The target, a bacterial cell wall hydrolase or one domain of it: MKVVLILDEFLKIPYNAKRYPRKKRVIDVFKGANCQLFVYEFLRCNGYDIPFDYRSSGLWEDQKFTKRVKSLKPFDILFFNKTSNSYGAHLGIYIGSDKVIHLSRVAGYAAVWGMEEFKKYDRYKYFLGAKRLKQKKV

The starting binder, a nanobody: EVQLQASGGGLVQPGGSLRLSCAASGIISRIVLMSWYRQAPGKQREVVATIFKGGPIEYQDSVEGRFTISRDMAKNTVYLQMNSLKPEDTAVYFCNALAQLDAFEEYWGQGTQVTVSS

The two are predicted to dock like this:
């Protein structure tokens, strides 16, 4: 049975590095996810079609399904890393009001952080930028 | 729709205090967090404090220990108690709410001026 998903339910998802995006969709994200799977499943639960399983660098370079953007809107995918390199970048979703929902090993569970909170962690200190799905939300 | 009414600004001397209020009305049951922002002339708007529906609070480093955000559930009002005010706190302060309806929606109140000057 599907009901309207609320932010509070996503905050219960634990970090699990072994659950990541694959060609066959990983079912039941609520059993755990890495940051990438969390982002893709968050978007799917919010009405987006995610027909890819890119790792962070692949998503950063993608021009087919996503575009780079400079001004943030809700559901933009944000990239953070220790360096300016996109390989292994941490992903989050901008939800408005300078807030990002994400799932990290550091937090252990999904969390909403202010944009400035990421700068406090060496592994997230560089904000590489944002990508937006080219599709309209259905 | 959510409407926000901010008030409580004014002129104070350094070291003084002010309390800002932000009354929320409309579909307030869907609000997931409320924040205070400020914008000084010629600068980008910045978040200074946030209170989440469940109770957690975040502060910008420069105001932590001096500012306190709080909520009166009965009045649907969020407050910002600003103590030990400094000239760099001079700005227009805005109340913001983030609601989750079908999507995430931001709502902004009118600005209220805070001026800290001798």
């Amino acid at each position: 049975m599907k009901v309207v998903l609320i932010l509070d339910e996503f905050l219960k998802i634990p970090y699990n590095a072994k659950r990541y995006p694959r060609k066959k969709r990983v079912i039941d994200v609520f059993k755990g996810a890495n940051c990438q799977l969390f982002v893709y499943e968050f978007l799917r639960c919010n009405g987006y079609d995610i027909p890819f399983d890119y790792r962070s660098s692949g998503l950063w370079e993608d021009q087919k399904f996503t575009k780079r953007v400079k001004s943030l809107k809700p559901f933009d995918i944000l990239f953070f890393n220790k360096t300016s390199n996109s390989y292994g970048a941490h992903l989050g979703i901008y939800i408005g009001s300078d807030k990002v929902i994400h799932l990290s090993r550091v937090a252990g569970y999904a969390a909403v952080w202010g944009m400035e909170e990421f700068k406090k962690y060496d592994r997230y200190k560089y904000f590489l930028g944002a990508k937006r799905l080219k599709q309209k939300k259905v | 729709e959510v409407q926000l009414q901010a008030s409580g600004g004014g002129l104070v001397q350094p070291g003084g205090s002010l309390r800002l209020s932000c009354a929320a009305s409309g579909i307030i049951s869907r609000i997931v967090l409320m924040s205070w922002y400020r914008q000084a002339p010629g600068k980008q708007r910045e978040v200074v404090a946030t209170i989440f529906k469940g109770g957690p609070i975040e502060y910008q480093d420069s105001v932590e220990g001096r500012f306190t955000i709080s909520r009166d559930m009965a009045k649907n009002t969020v407050y910002l108690q600003m103590n030990s005010l400094k000239p760099e706190d001079t700005a227009v302060y805005f109340c913001n709410a983030l609601a989750q309806l079908d999507a995430f929606e931001e709502y902004w109140g009118q600005g209220t001026q805070v001026t800290v000057s001798s």

Residues are numbered sequentially along each chain, with no antibody numbering scheme. The structures are predictions, and every outcome comes from comparing computed interfaces, so nothing here is measured.

The site includes a hydrophobic patch made of the target's Phe42, Pro74, Phe75 and Ile95, next to a stretch running from Gly96 to Lys99. The binder's CDR3 covers the patch and reaches the target's Ile6, Leu7, Ser97 and Lys137. CDR1 and CDR2 gather around target Lys99, while the framework's Tyr37 hydrogen-bonds to target Ser97 and its Asp61 forms a salt bridge with target Lys120. This design is the first running best.

## Variant 1: E58F+E106S

What E58F+E106S produces is much weaker predicted binding, with no reliable placement on the target. The binder's Glu58, in CDR2, only grazes the target around Lys99, but Glu106, in CDR3, lies against target Gly96 and hydrogen-bonds to Ser97. Serine may be too short to do the same, though the phenylalanine could also be responsible.

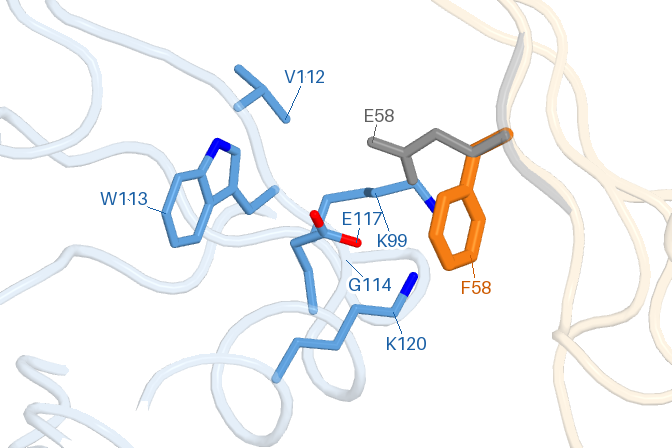
E58F overlaid on the earlier pose, with the old side chain in gray, the new one in orange, and target residues including Lys99, Val112 and Trp113 in blue. Dashes in these pictures mark polar contacts in a single prediction; a bond that most other predictions lack is treated as absent in the text.

## Variant 2: F104I

The verdict on F104I is that it strongly destabilizes the modelled complex. The binder's Phe104, in CDR3, rests on target Phe42, Pro74, Phe75 and Ile95, and with isoleucine there no dependable pose emerges. Both side chains are hydrophobic, so the patch probably favors the breadth and reach of the ring.

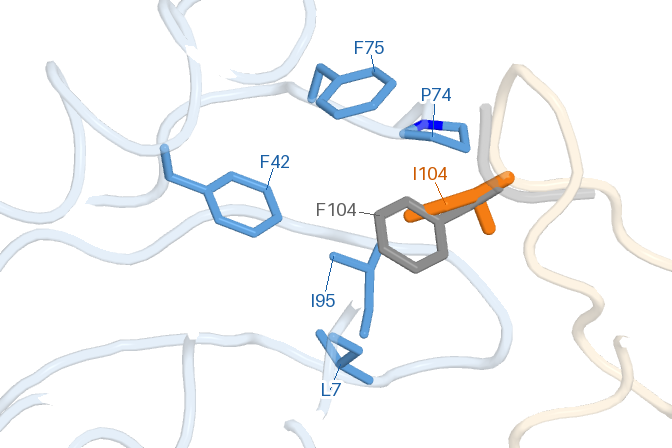
F104I overlaid on the earlier pose, with target Leu7, Phe42, Pro74, Phe75 and Ile95.

## Variant 3: V32I

Predicted affinity after V32I stands above that of the running best. This CDR1 position leans on target Leu7 both before and after the change. Isoleucine keeps valine's branched shape and adds a carbon, which plausibly makes a snugger hydrophobic fit. V32I is carried forward.

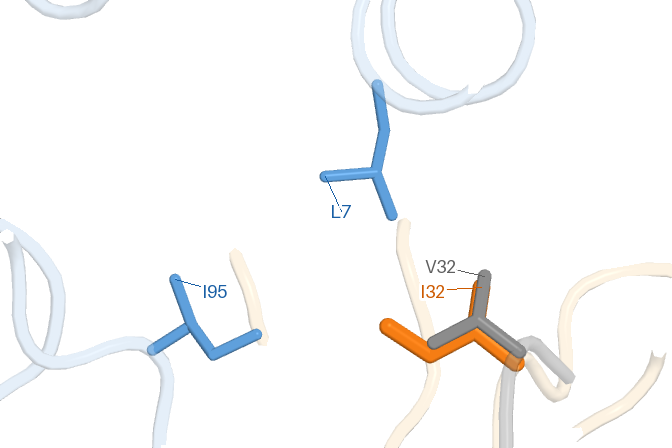
V32I beside target Leu7 and Ile95.

## Variant 4: M34V+D102H+A103N

If M34V+D102H+A103N is engineered into this binder, the target is expected to find it a tighter partner. In CDR3, His102 keeps the backbone hydrogen bond that aspartate makes to target Lys137 and adds one to the backbone of Val138. Asn103 also hydrogen-bonds to Lys137, which alanine only brushes.

Position 34, in CDR1, makes no lasting contact either way, and the binder's Ile32 eases away from target Leu7. The new polar contacts are a plausible source of the gain, but no change is tested alone. All three join the running best.

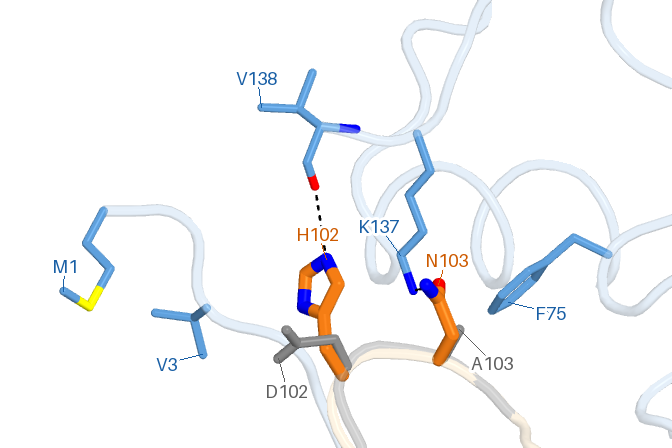
D102H and A103N near target Phe75, Lys137 and Val138.

## Variant 5: L33Q+S35T

If L33Q+S35T goes ahead, the running best is predicted to remain much the better binder. In CDR1, Leu33 lies against target Lys99 and Ser35 just reaches it, whereas the variant cannot be placed with confidence. Lysine has a long hydrocarbon stem, which leucine may suit better than polar glutamine does. Threonine's extra bulk could also contribute.

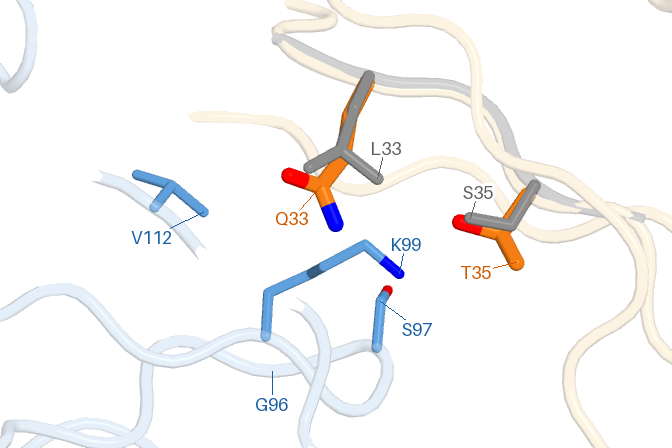
L33Q and S35T overlaid on the earlier pose, near target Ser97, Lys99 and Val112.

## Variant 6: E58R+N103S+E106Q

The computed binding call for E58R+N103S+E106Q is a large loss, leaving no trustworthy pose. Arginine reverses the binder's charge near target Lys99, serine shortens the side chain that bonds to target Lys137, and glutamine removes the charge beside target Ser97. Repulsion from the lysine is one possible cause, but the effects cannot be separated.

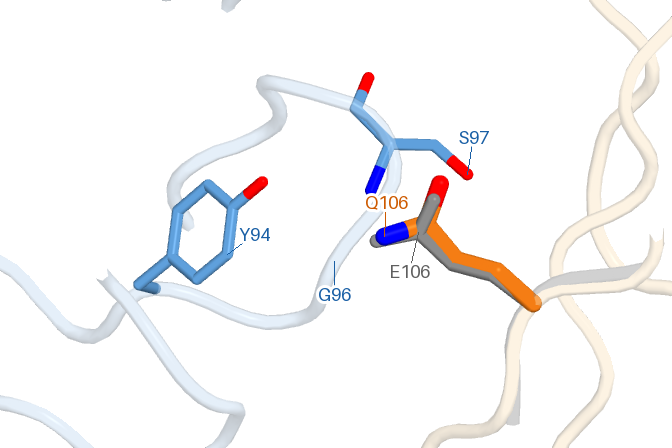
E106Q overlaid on the earlier pose, with target Tyr94, Gly96 and Ser97.

## Variant 7: G54N+N103Y+F104I

G54N+N103Y+F104I produces far weaker predicted binding and no settled pose. The binder's Gly54, in CDR2, has no regular contact to lose, while tyrosine puts a bulky ring where Asn103 bonds to target Lys137. Since F104I is damaging alone, it may be enough to explain this result.

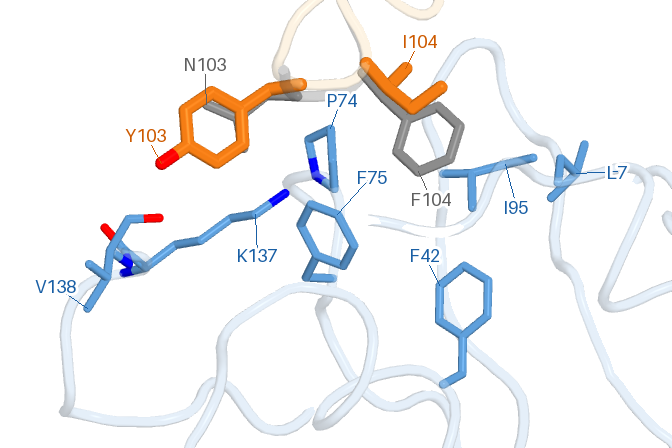
F104I and N103Y overlaid on the earlier pose, near target Phe42, Phe75, Ile95 and Lys137.

## Variant 8: L98S+Q100N

L98S+Q100N is judged highly destabilizing for the predicted complex, whose arrangement becomes uncertain. In CDR3, Leu98 covers target Ile95, Gly96 and Ser97, and Gln100 hydrogen-bonds to the backbone of target Leu7. Both replacements are shorter, so the binder may lose hydrophobic cover and polar reach together.

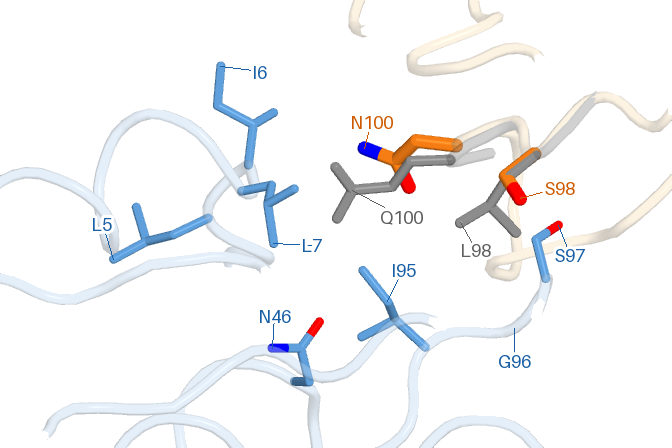
Q100N and L98S overlaid on the earlier pose, near target Leu7, Ile95, Gly96 and Ser97.

## Variant 9: T50Y+Q100L

Modelled affinity after T50Y+Q100L falls far below that of the running best, and the pose is unreliable. The binder's Thr50, in CDR2, nestles against target Lys99 and hydrogen-bonds to it, a spot where tyrosine may be too large. Leucine at position 100 has no polar group to take over the bond to the target's Leu7 backbone.

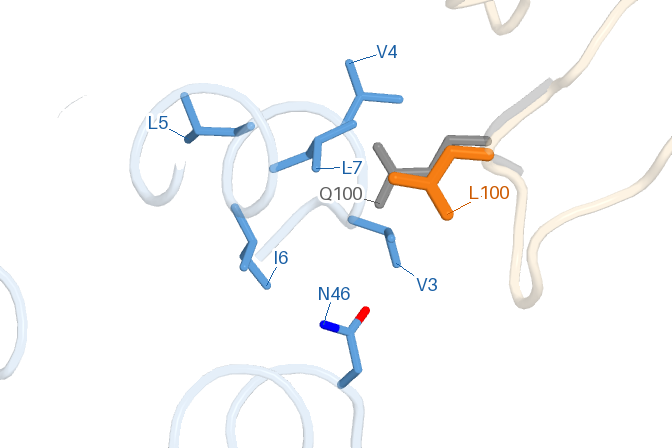
Q100L with target Leu5, Ile6, Leu7 and Asn46.

## Variant 10: F104I

With F104I engineered into the current running best, the target is expected to find a much looser partner. As in variant 2, no convincing pose forms without the binder's ring on target Phe42, Pro74, Phe75 and Ile95. The changes adopted since then apparently cannot compensate.

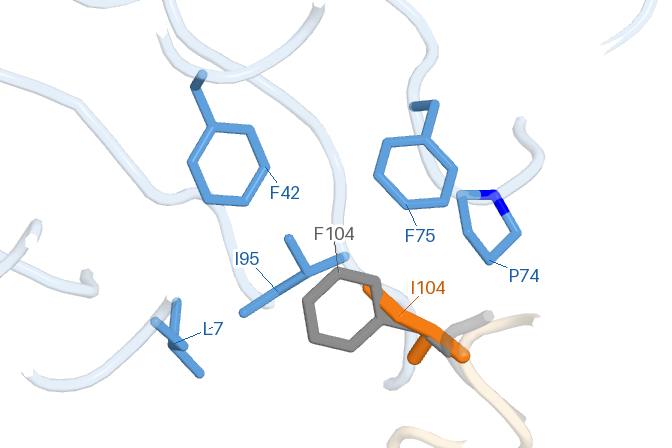
F104I among target Leu7, Phe42, Pro74, Phe75 and Ile95.

## Variant 11: I32T+S35K

Should I32T+S35K go ahead, the running best is predicted to outperform it by a wide margin. The binder's Ile32 and Ser35 only skim target Leu7 and Lys99, respectively, so lost contacts hardly explain why the pose becomes uncertain. Threonine is a more polar neighbour for Leu7, and the new lysine may crowd or repel Lys99.

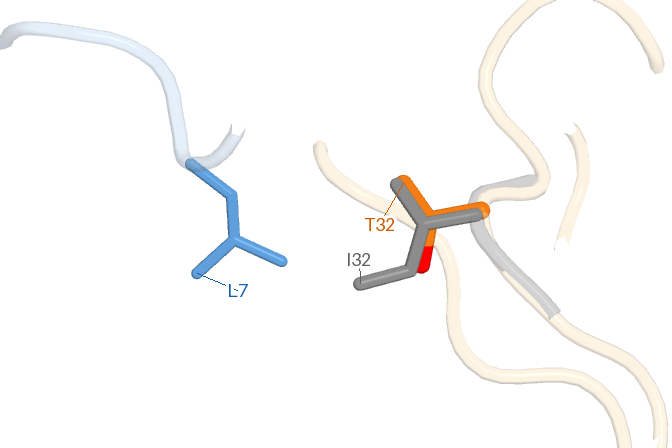
I32T overlaid on the earlier pose, beside target Leu7.

## Variant 12: Q100V+N103Y+F104T

For Q100V+N103Y+F104T, the predicted binding call is a heavy loss, with no credible placement. Valine cannot replace glutamine's bond to the target's Leu7 backbone, and tyrosine displaces the asparagine that meets target Lys137. Threonine, small and polar, probably leaves much of the hydrophobic patch uncovered.

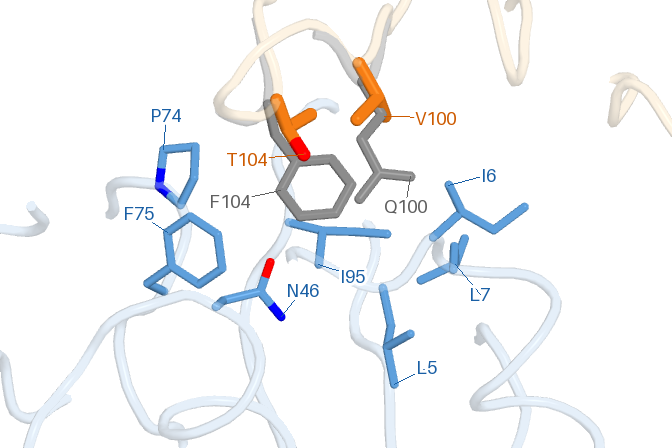
F104T and Q100V overlaid on the earlier pose, near target Leu7, Pro74, Phe75 and Ile95.

## Variant 13: I32F+E58D+L98Y

What I32F+E58D+L98Y yields is much weaker computed binding and a doubtful pose. Rings replace the binder's aliphatic side chains beside target Leu7 and over target Ile95 to Ser97, where they may not fit. Aspartate keeps the charge near target Lys99 but shortens its reach. Any of these could contribute.

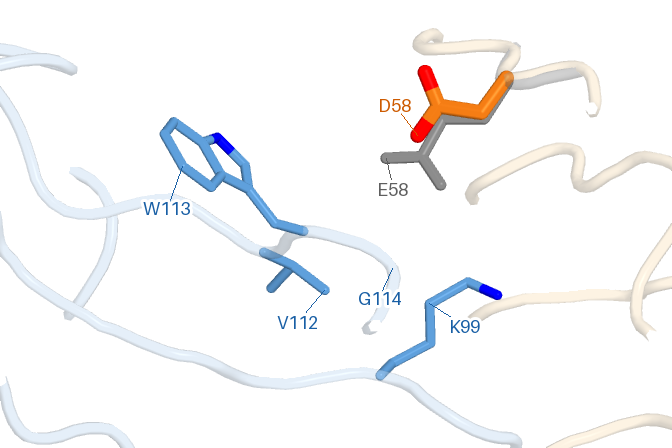
E58D overlaid on the earlier pose, with target Lys99, Val112, Trp113 and Gly114.

## Variant 14: Q100L+F104Y+E106I

The computed verdict on Q100L+F104Y+E106I is severe destabilization, without a dependable pose. Leucine and isoleucine remove the binder's polar groups facing the backbones of target Leu7 and Ser97. Tyrosine keeps a ring at position 104 but brings a hydroxyl to a hydrophobic surface. Whether it would be tolerated alone remains open.

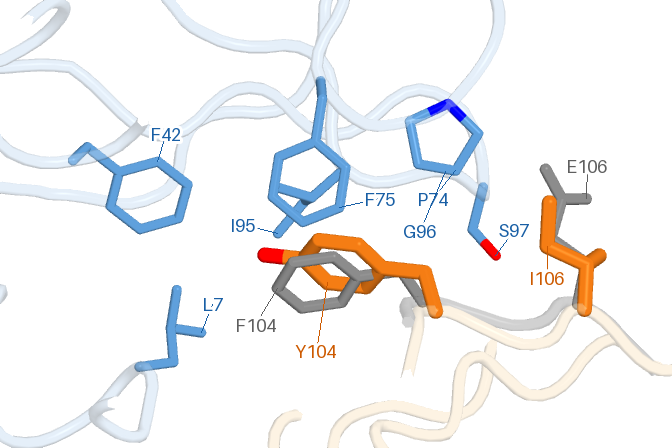
F104Y and E106I overlaid on the earlier pose, near target Phe42, Phe75, Ile95 and Ser97.

## Variant 15: H102E+N103L+F104M

Expected affinity after H102E+N103L+F104M sits well below that of the running best, a large drop that leaves the pose in doubt. The binder gives up the histidine and asparagine that engage target Lys137 and Val138, and flexible methionine may cover the patch less well than a flat ring. Any attraction between the new glutamate and Lys137 appears insufficient to compensate.

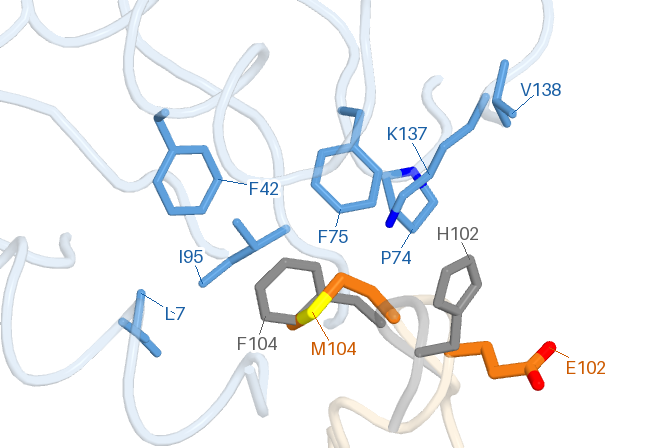
F104M and H102E near target Phe42, Phe75, Lys137 and Val138.

## Variant 16: K53R+L101F

Engineering K53R+L101F into the binder is predicted to give the target a tighter partner. In CDR2, Lys53 has no persistent contact, but Arg53 forms a salt bridge with target Asp8, hydrogen-bonds to the backbone of Val3 and lies against Leu5. Arginine's broad guanidinium group suits this mix of acidic and backbone partners.

Elsewhere, the binder's Ser29 meets target Val3, Ile32 returns to target Leu7, and Gln100 bonds to target Asn46. Position 101, in CDR3, has no steady contact before or after, so arginine is the likelier contributor, though it is not tested alone. Both changes are kept.

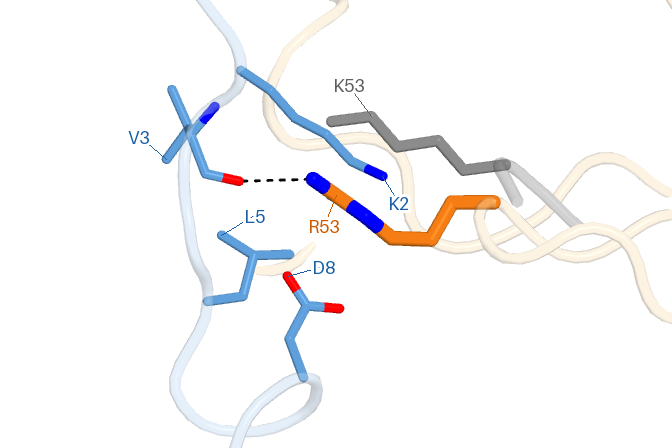
K53R with target Lys2, Val3, Leu5 and Asp8.

## Variant 17: I28T+F52I+F104I

If I28T+F52I+F104I goes ahead, the running best is expected to stay the better binder. This time a pose holds. Ile104 still touches target Pro74, Phe75 and Ile95 but no longer reaches Leu7 or Phe42, supporting the idea that the ring's span matters. In CDR2, Ile52 keeps target Val112 and loses Lys99.

Position 28, in CDR1, makes no stable contact either way. The binder's Tyr37 loses a hydrogen bond to target Asp98, and Glu106 trades its bond to the Ser97 backbone for one to the side chain.

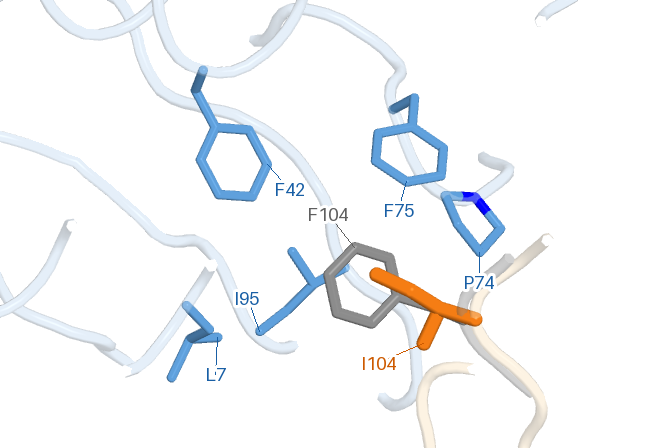
F104I against target Leu7, Phe42, Pro74, Phe75 and Ile95.

## The resulting design

The overall best is variant 16: EVQLQASGGGLVQPGGSLRLSCAASGIISRIILVSWYRQAPGKQREVVATIFRGGPIEYQDSVEGRFTISRDMAKNTVYLQMNSLKPEDTAVYFCNALAQFHNFEEYWGQGTQVTVSS

It carries V32I+M34V+K53R+L101F+D102H+A103N and is predicted to bind far better than the start, although confidence in its interface is only moderate.

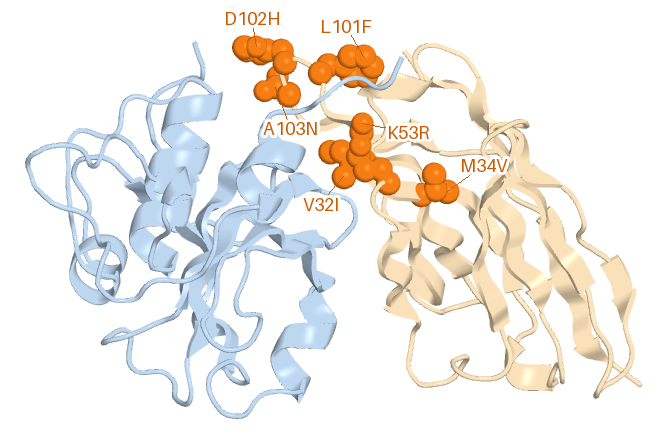
The whole final complex, with the target in pale blue, the binder in pale orange, and side chains that differ from the start as orange spheres.

## What this target wants

The predictions favor phenylalanine at binder position 104, spanning the target's hydrophobic patch, and isoleucine over valine at 32, beside target Leu7. These preferences rest on single changes, while the rest are inferred from contacts and combined changes.

Around target Lys99, the favored binder has hydrophobic Leu33 and Phe52 and a small hydrogen-bonding Thr50. Along target Ile95 to Asp98, it uses Leu98 for cover and Tyr37, Asn96 and Glu106 for hydrogen bonds. At the edges, Arg53 pairs with target Asp8, Gln100 reaches Asn46, Glu58 bonds to the Gly114 backbone and Asp61 pairs with Lys120. His102 holds target Lys137, while Asn103's bond to that lysine does not persist in the final model.

The predictions argue most clearly against giving up the ring at binder position 104. More tentatively, they discourage removing the long polar side chains at 100 and 106, resizing Leu98, or placing bulk or positive charge near target Lys99.